Biochemist: The target is a GNAT family N-acetyltransferase from Flavobacteriia, possibly one domain of it: MKVPTKGTAYADKELNNMYQAYSVPRSKYFVVEFGDQILGGAGIMPLNREAENICELQKMYLHPKARGKGVGSNLLKLCLSFARENNFSLCYLETMPYMLDAQELYRKNGFVYINKPMGDTGHYSCSVWMTKEL

The starting minibinder is: QRVLDPAEKEASEILNGQLKDFPFSNNGGDANAEAYVYAITEENAPRVEKQLREFRLRGYFLSSAEEEEEEEEEQ

A model of the two together, with the target as the first chain:
């Protein structure tokens, strides 16, 4: 029985079991592919240890060659649409201070900064926290 | 086969328009290359995981870097 890591993407840090990780209710991981090459991905799931109306956007990846072409924005919009359809009213994410282009992407899509982390997503060195009302 | 709901289909169509001249990799001249947006499934997960692990190793993430703290442990 998998008690501490059961059914959550938080436990799949090696990206070895993503189907199981995103099989939790109200969760989905989206992938963008071009010509059999993955260009990026991002996922939505309930934010751990928070109210049921709050989700987290996680595991956002984007190939450098796909930047500036709308891939990140469309992926993010799809994730937020999924979140709305699943009755979330707030989306939370964590990123790094040095990821200025990512922060700009999030701001352009309606995310705003907050002053402290939410949920129990880890205690790592991430120090930029943002939310968007859905 | 890929399972596309209406939102994924719409996103795929938008991205195909935005990426039709995309010069990614050695087949950037392939006029038949298409963009797809899809959800991870049991069938596609191994392939997706393999490529995303490469993205993680290359630092292509735009969100939390909690995976990086494990690699800094020293002897």
């Amino acid at each position: 029985m998998k008690v501490p890591t059961k059914g959550t993407a938080y436990a799949d840090k090696e990206l070895n079991n993503m189907y199981q990780a995103y099989s939790v209710p109200r969760s989905k991981y989206f992938v963008v592919e071009f010509g059999d090459q993955i260009l990026g991905g991002a996922g939505i799931m309930p934010l751990n240890r928070e109210a049921e109306n709050i989700c987290e956007l996680q595991k956002m990846y984007l190939h450098p060659k796909a930047r500036g072409k709308g891939v990140g924005s469309n992926l993010l919009k799809l994730c937020l649409s999924f979140a709305r359809e699943n009755n979330f009213s707030l989306c939370y994410l964590e990123t790094m201070p040095y990821m200025l282009d990512a922060q700009e992407l999030y701001r352009k899509n309606g995310f705003v900064y907050i002053n402290k982390p939410m949920g129990d997503t880890g205690h790592y060195s991430c120090s930029v926290w943002m939310t968007k009302e859905l | 086969q890929r399972v596309l709901d209406p939102a994924e289909k719409e996103a795929s169509e938008i991205l195909n328009g935005q990426l039709k001249d995309f010069p990614f990799s050695n087949n950037g001249g392939d006029a038949n290359a298409e963009a797809y947006v899809y959800a991870i499934t049991e069938e596609n997960a191994p392939r997706v995981e393999k490529q995303l692990r490469e993205f993680r190793l290359r630092g292509y993430f735009l969100s939390s870097a909690e995976e990086e703290e494990e690699e800094e442990e020293e002897q």

Where does it sit?

Structural biologist: Its strand pairs with the target strand running from Tyr29 to Glu33. Its first helix lies against target Val71 and Asn74, its second against target Leu15, Ile38 and Tyr61, and a following loop runs along target Met60 and Leu62. All structures and binding effects here are model predictions, not laboratory measurements.

Biochemist: What does Leu52Trp + Tyr60Trp + Glu66Leu + Glu70Tyr do to the binder?

Structural biologist: It is computed to be neutral. Trp52 keeps the leucine's contacts and adds target Leu15 and Ile38, but the backbone hydrogen bond from position 60 to target Leu62 goes, as do both salt bridges to target Lys28. Gains and losses may cancel.

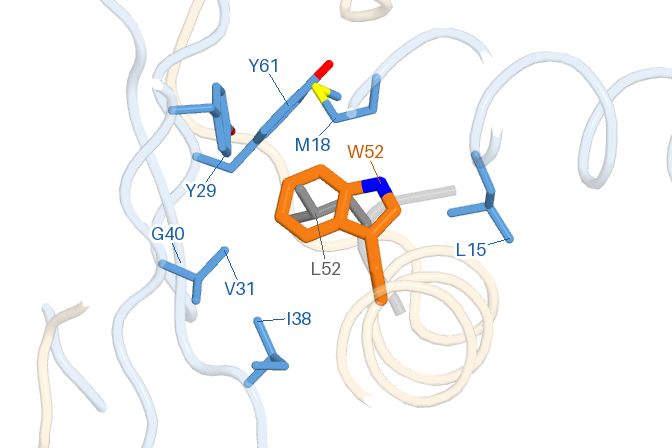
Leu52Trp near target Met18, Tyr29 and Tyr61, with the old side chain gray, the new one orange and the target blue. These views use one predicted model apiece and draw its polar contacts as dashes; the discussion ignores those that don't recur across predictions.

Biochemist: And Leu62Thr?

Structural biologist: No real change is predicted. Threonine gives up packing on target Met60, Tyr61 and Leu62, but keeps the backbone bonds and adds hydrogen bonds to target Met60 and Tyr106, which may compensate.

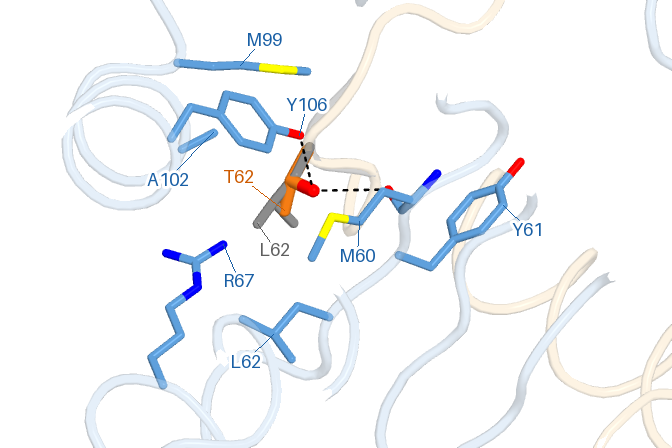
Leu62Thr beside target Met60, Ala102 and Tyr106.

Biochemist: How about Phe22Leu + Glu42Lys + Glu49Asn + Gln51Phe?

Structural biologist: Together they come out neutral in the prediction. Leu22 adds target Phe34 and Lys65, and Lys42 stays on target Tyr19. Asn49 shifts its hydrogen bond from target Met18 to Leu15, while Phe51 trades one to target Ile38 for packing on Gln37.

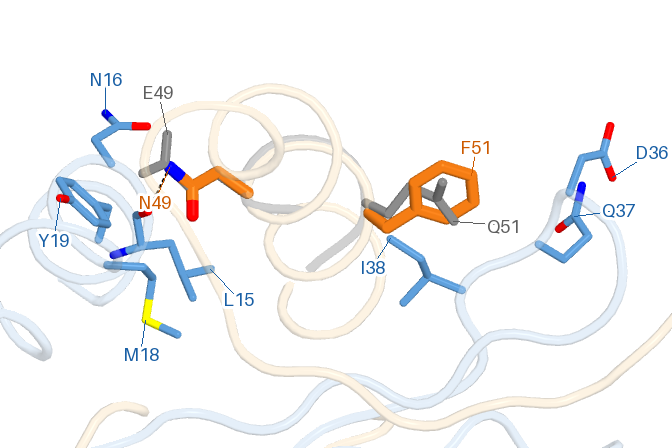
Glu49Asn and Gln51Phe with target Leu15, Met18, Gln37 and Ile38.

Biochemist: What about Tyr38Phe, in the binder's strand?

Structural biologist: The computed effect is negligible. The ring still packs on target Val31 and Glu33 and the backbone pairing holds, so the lost hydroxyl bond to Glu33 seems dispensable.

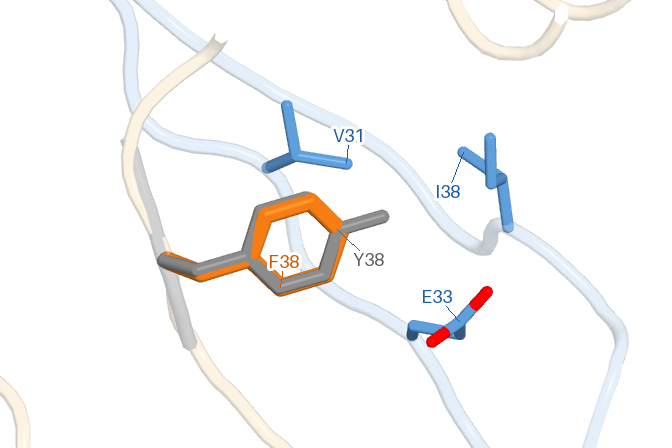
Tyr38Phe against target Val31 and Glu33.

Biochemist: Arg56Trp?

Structural biologist: That is also computed to be neutral. The salt bridge to target Glu14 disappears, but the indole keeps target Tyr61 and reaches Gly7, Tyr10 and Ala11. Packing apparently can replace the charge pair.

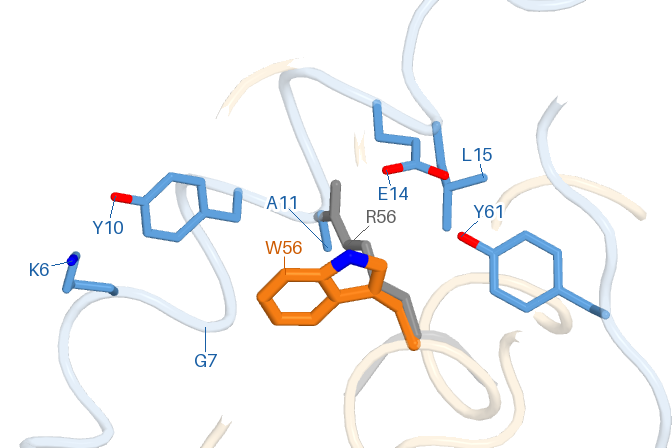
Arg56Trp among target Tyr10, Glu14 and Tyr61.

Biochemist: What happens with Glu8Lys + Ala33Leu + Glu49Asp + Tyr60Met?

Structural biologist: This variant is computed to be strongly unfavorable. Lys8 puts a positive charge beside target Lys28, where glutamate forms a salt bridge, and binder Asp5 loses its bridge too. Met60 drops the backbone bond to target Leu62, Asp49 leaves target Asn16, and Leu33 stays on target Phe34. Repulsion is a plausible cause, since an earlier variant loses both bridges without penalty, but no edit is isolated.

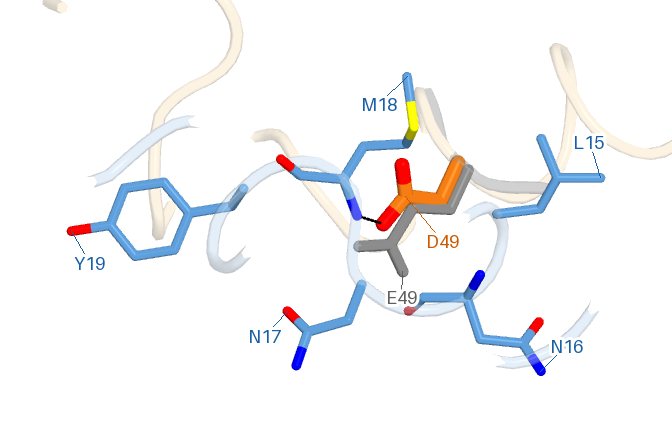
Glu49Asp near target Leu15, Asn16 and Met18.

Biochemist: And Arg47Thr + Phe55Met + Ser63Ala + Glu66Arg?

Structural biologist: Predicted binding holds level. Thr47 loses the salt bridge to target Glu33, while Ala63 gains target Tyr106 and Arg66 reaches target His123. Flexible, nonpolar Met55 retains all the phenylalanine's contacts.

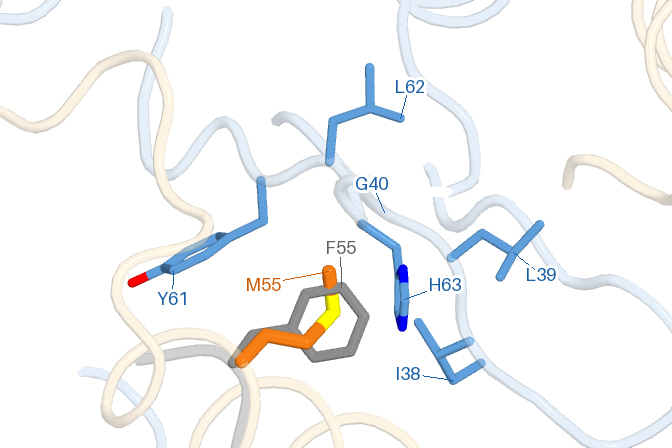
Phe55Met among target Ile38, Leu39, Tyr61 and His63.

Biochemist: Glu70Asp?

Structural biologist: It makes no computed difference. The shorter acid no longer sits near the like charge of target Glu14, but finds no lasting partner.

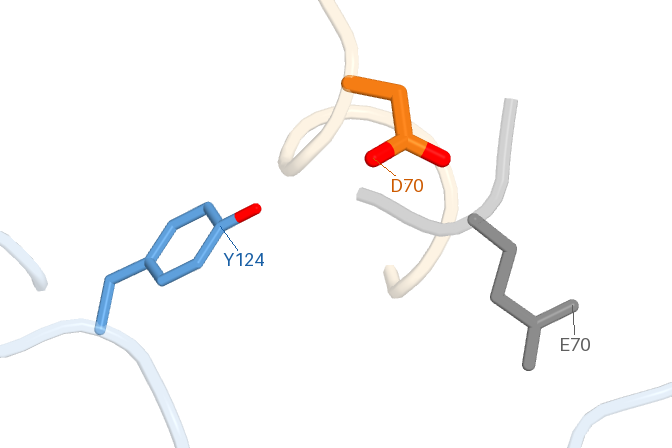
Glu70Asp near target Tyr124, with the old binder laid onto the new pose.

Biochemist: What does Arg56His do?

Structural biologist: It is computed to be neutral. Histidine loses the bridge to target Glu14, hydrogen-bonds to target Tyr61 and packs on Gly7, Tyr10 and Leu15. As with tryptophan, a ring seems an adequate substitute.

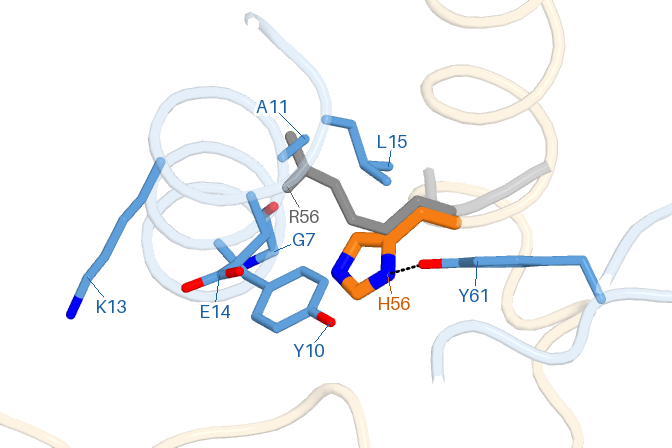
Arg56His beside target Tyr10, Leu15 and Tyr61.

Biochemist: And Glu67Arg?

Structural biologist: The prediction hardly moves. Glutamate rests on target Lys13, whereas arginine only grazes the target around Thr8 and His123, which suggests a peripheral position.

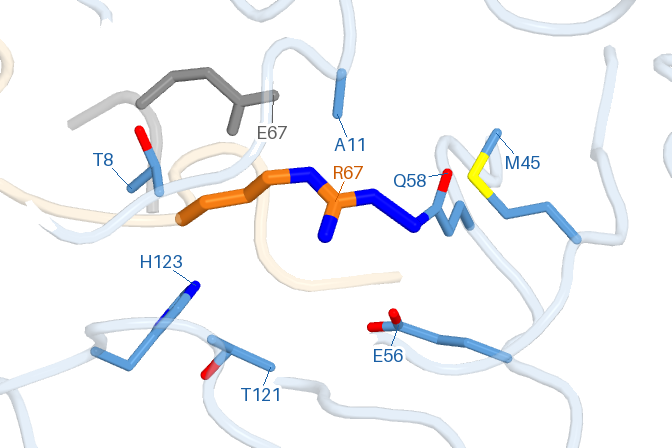
Glu67Arg near target Thr8 and His123, with the old binder laid onto the new pose.

Biochemist: Arg2Phe?

Structural biologist: The computed result is unchanged. Neither side chain makes lasting contact with the target.

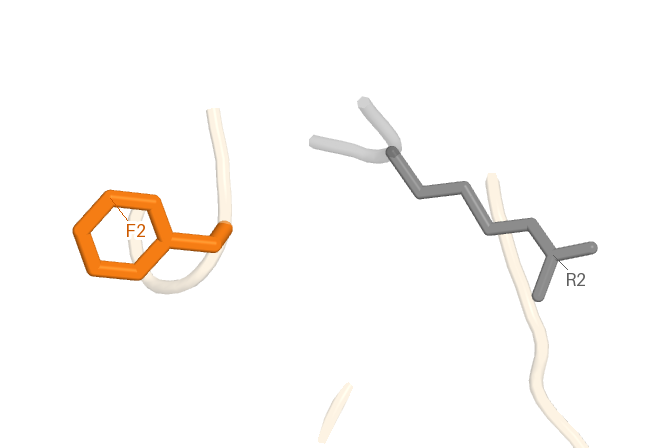
Arg2Phe, with the old binder laid onto the new pose and no target residue close enough to draw.

Biochemist: How does Phe24Glu + Tyr60Leu + Phe61Tyr + Glu69Trp fare?

Structural biologist: It is computed to be neutral. Glu24 abandons the patch around target Leu39 and His63, Leu60 keeps only target Pro64, Tyr61 loses target Met99, and Trp69 finds no partner. The contacts don't explain why these losses are tolerated.

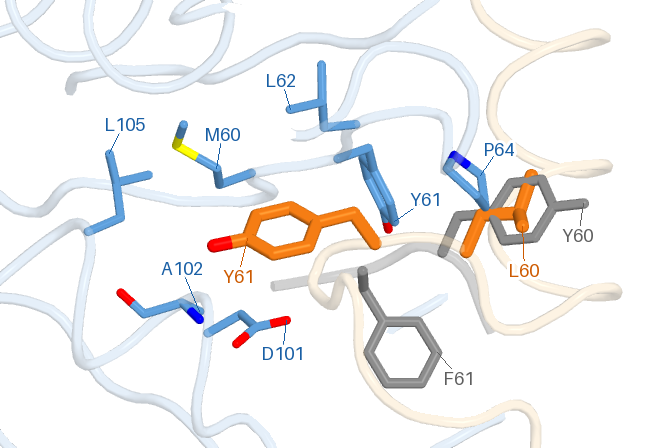
Tyr60Leu and Phe61Tyr near target Tyr61, Leu62 and Pro64.

Biochemist: What about Glu49Asn alone?

Structural biologist: Predicted binding stays about the same. Asparagine still packs on target Leu15 and Met18 and bonds to the Leu15 backbone instead, so the charge appears unnecessary.

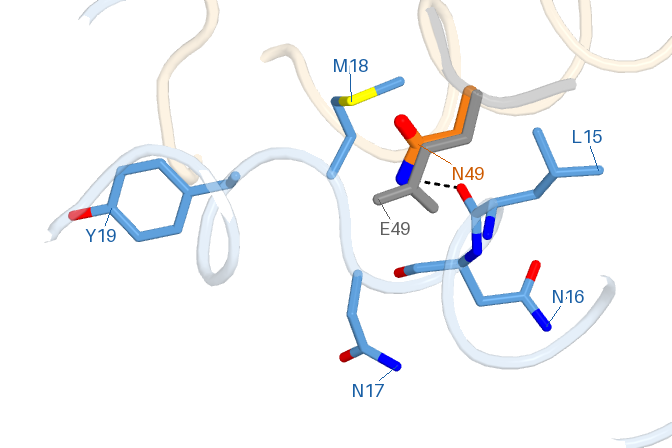
Glu49Asn beside target Leu15 and Met18.

Biochemist: Tyr36Gln?

Structural biologist: Neutral, by computation. This strand position bonds to target Glu33 through its backbone, which glutamine does equally well.

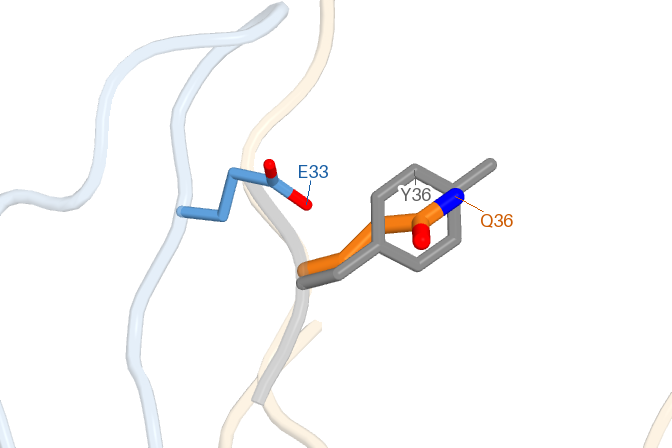
Tyr36Gln beside target Glu33.

Biochemist: And Tyr36Trp?

Structural biologist: Again, no change is computed. The same backbone bond persists and the larger ring adds no contact, so the side chain seems to matter little.

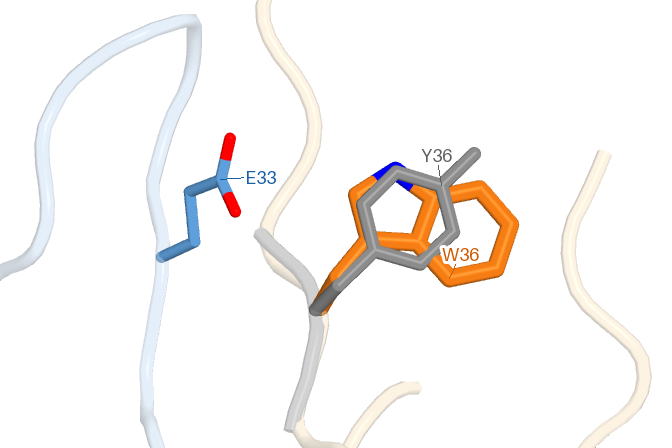
Tyr36Trp beside target Glu33.

Biochemist: What about Gln51Phe alone?

Structural biologist: It is computed to be favorable, and this becomes the best design so far, the first to replace the start. In the second helix, glutamine's hydrogen bond to the target Ile38 backbone gives way to a ring packed on both Gln37 and Ile38. Covering that surface probably outweighs the lost bond. The earlier neutral variant containing this edit suggests its companions mask the benefit.

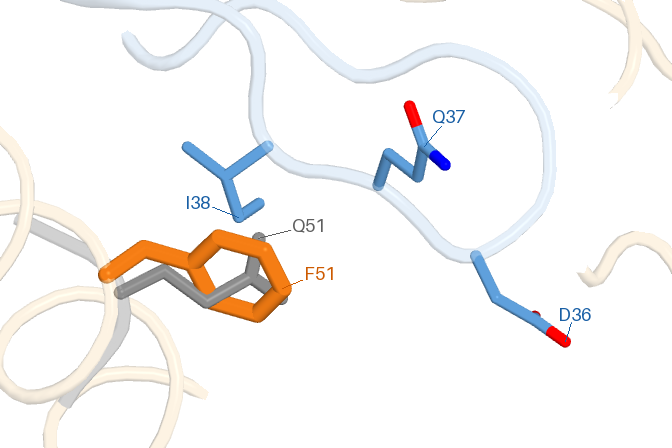
Gln51Phe against target Gln37 and Ile38.

Biochemist: With Phe51 in place, what does Ala39Leu + Val48Ile + Glu66Trp + Glu70Asn do?

Structural biologist: The combination is computed to be unfavorable. Leu39 adds target Phe30 and Ile48 keeps valine's partners, but Trp66 makes no lasting contact and position 70 loses target Tyr10. The first helix also loses contacts with target Gly70 and Asn74. Bulk at the strand might displace that helix, though no single edit can be blamed.

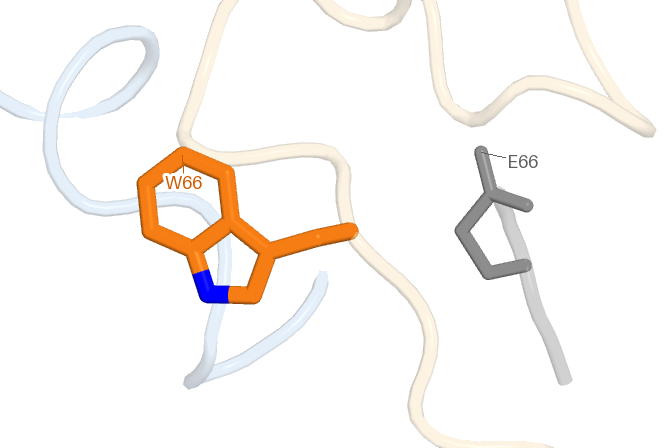
Glu66Trp, with the old binder laid onto the new pose and no target residue close enough to draw.

Biochemist: And Gln18Ala?

Structural biologist: Against the best design so far, it is computed to be unfavorable. Glutamine hydrogen-bonds to target Asn74 and the Gly70 backbone and packs on Val71, whereas alanine merely brushes target Lys69. Binder Ala11 and Ile14 also lose Asn74, so the glutamine probably anchors the first helix.

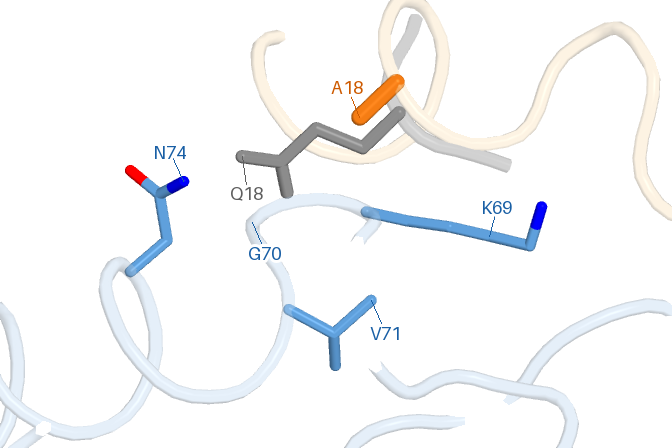
Gln18Ala facing target Gly70, Val71 and Asn74.

Biochemist: What about Pro23Asp + Phe24Leu + Ser63Thr + Ser64Lys?

Structural biologist: These are computed to be favorable and are carried forward with Phe51. Lys64 keeps serine's contacts with target Glu94 and Thr95, while its longer chain packs on Met96 and hydrogen-bonds to Ser125 and Ser127. Thr63 retains serine's hydrogen bonds and adds packing on target Met60. Position 24 moves from target Phe34 to Gln37, His63 and Lys65, and Asp23 just grazes Lys65. Both loops seem better seated, but the credit can't be divided.

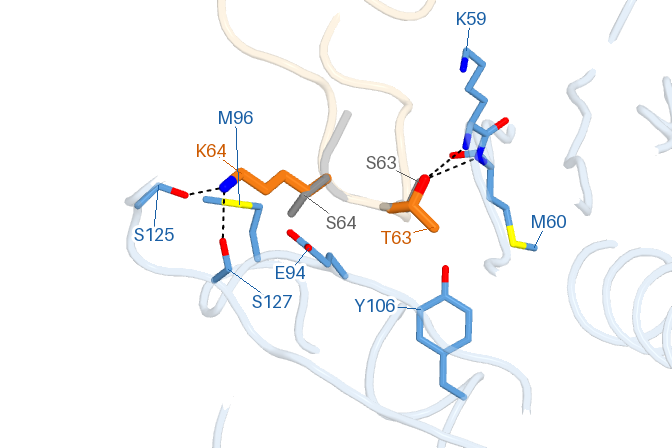
Ser63Thr and Ser64Lys with target Met60, Glu94, Met96, Ser125 and Ser127.

Biochemist: Which design is best overall?

Structural biologist: The one with Pro23Asp + Phe24Leu + Gln51Phe + Ser63Thr + Ser64Lys. Its predicted interface is confident, and it is computed to be far more favorable than the start: QRVLDPAEKEASEILNGQLKDFDLSNNGGDANAEAYVYAITEENAPRVEKFLREFRLRGYFLTKAEEEEEEEEEQ

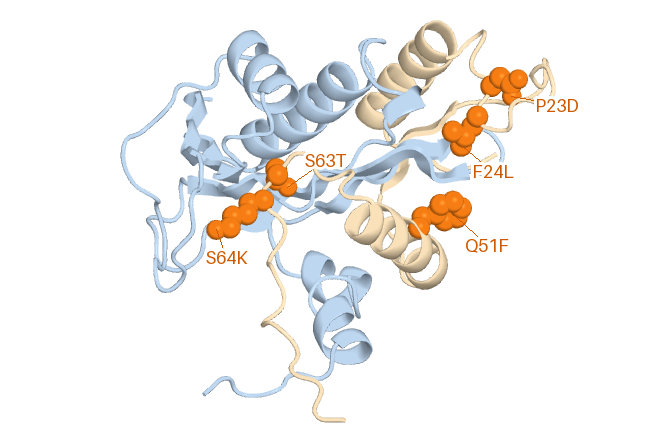
The whole final complex, with the target pale blue, the binder pale orange and the changed side chains as orange spheres.

Biochemist: So what does this target want from a binder?

Structural biologist: The predictions favor backbone pairing through binder positions 36, 38 and 40, with nonpolar residues at 15, 19, 52 and 55 packing on either side. The clearest single preferences are glutamine at 18, bonding to target Gly70 and Asn74, and phenylalanine at 51, covering target Gln37 and Ile38. As a group, Asp23, Leu24, Thr63 and Lys64 are favored in the loops. Positions 2, 36, 56 and 67 tolerate quite different side chains.

The predictions argue against trimming Gln18 to alanine. Less certainly, because those edits come in groups, they argue against a positive charge at 8 facing target Lys28, and against added bulk at 39 and 48.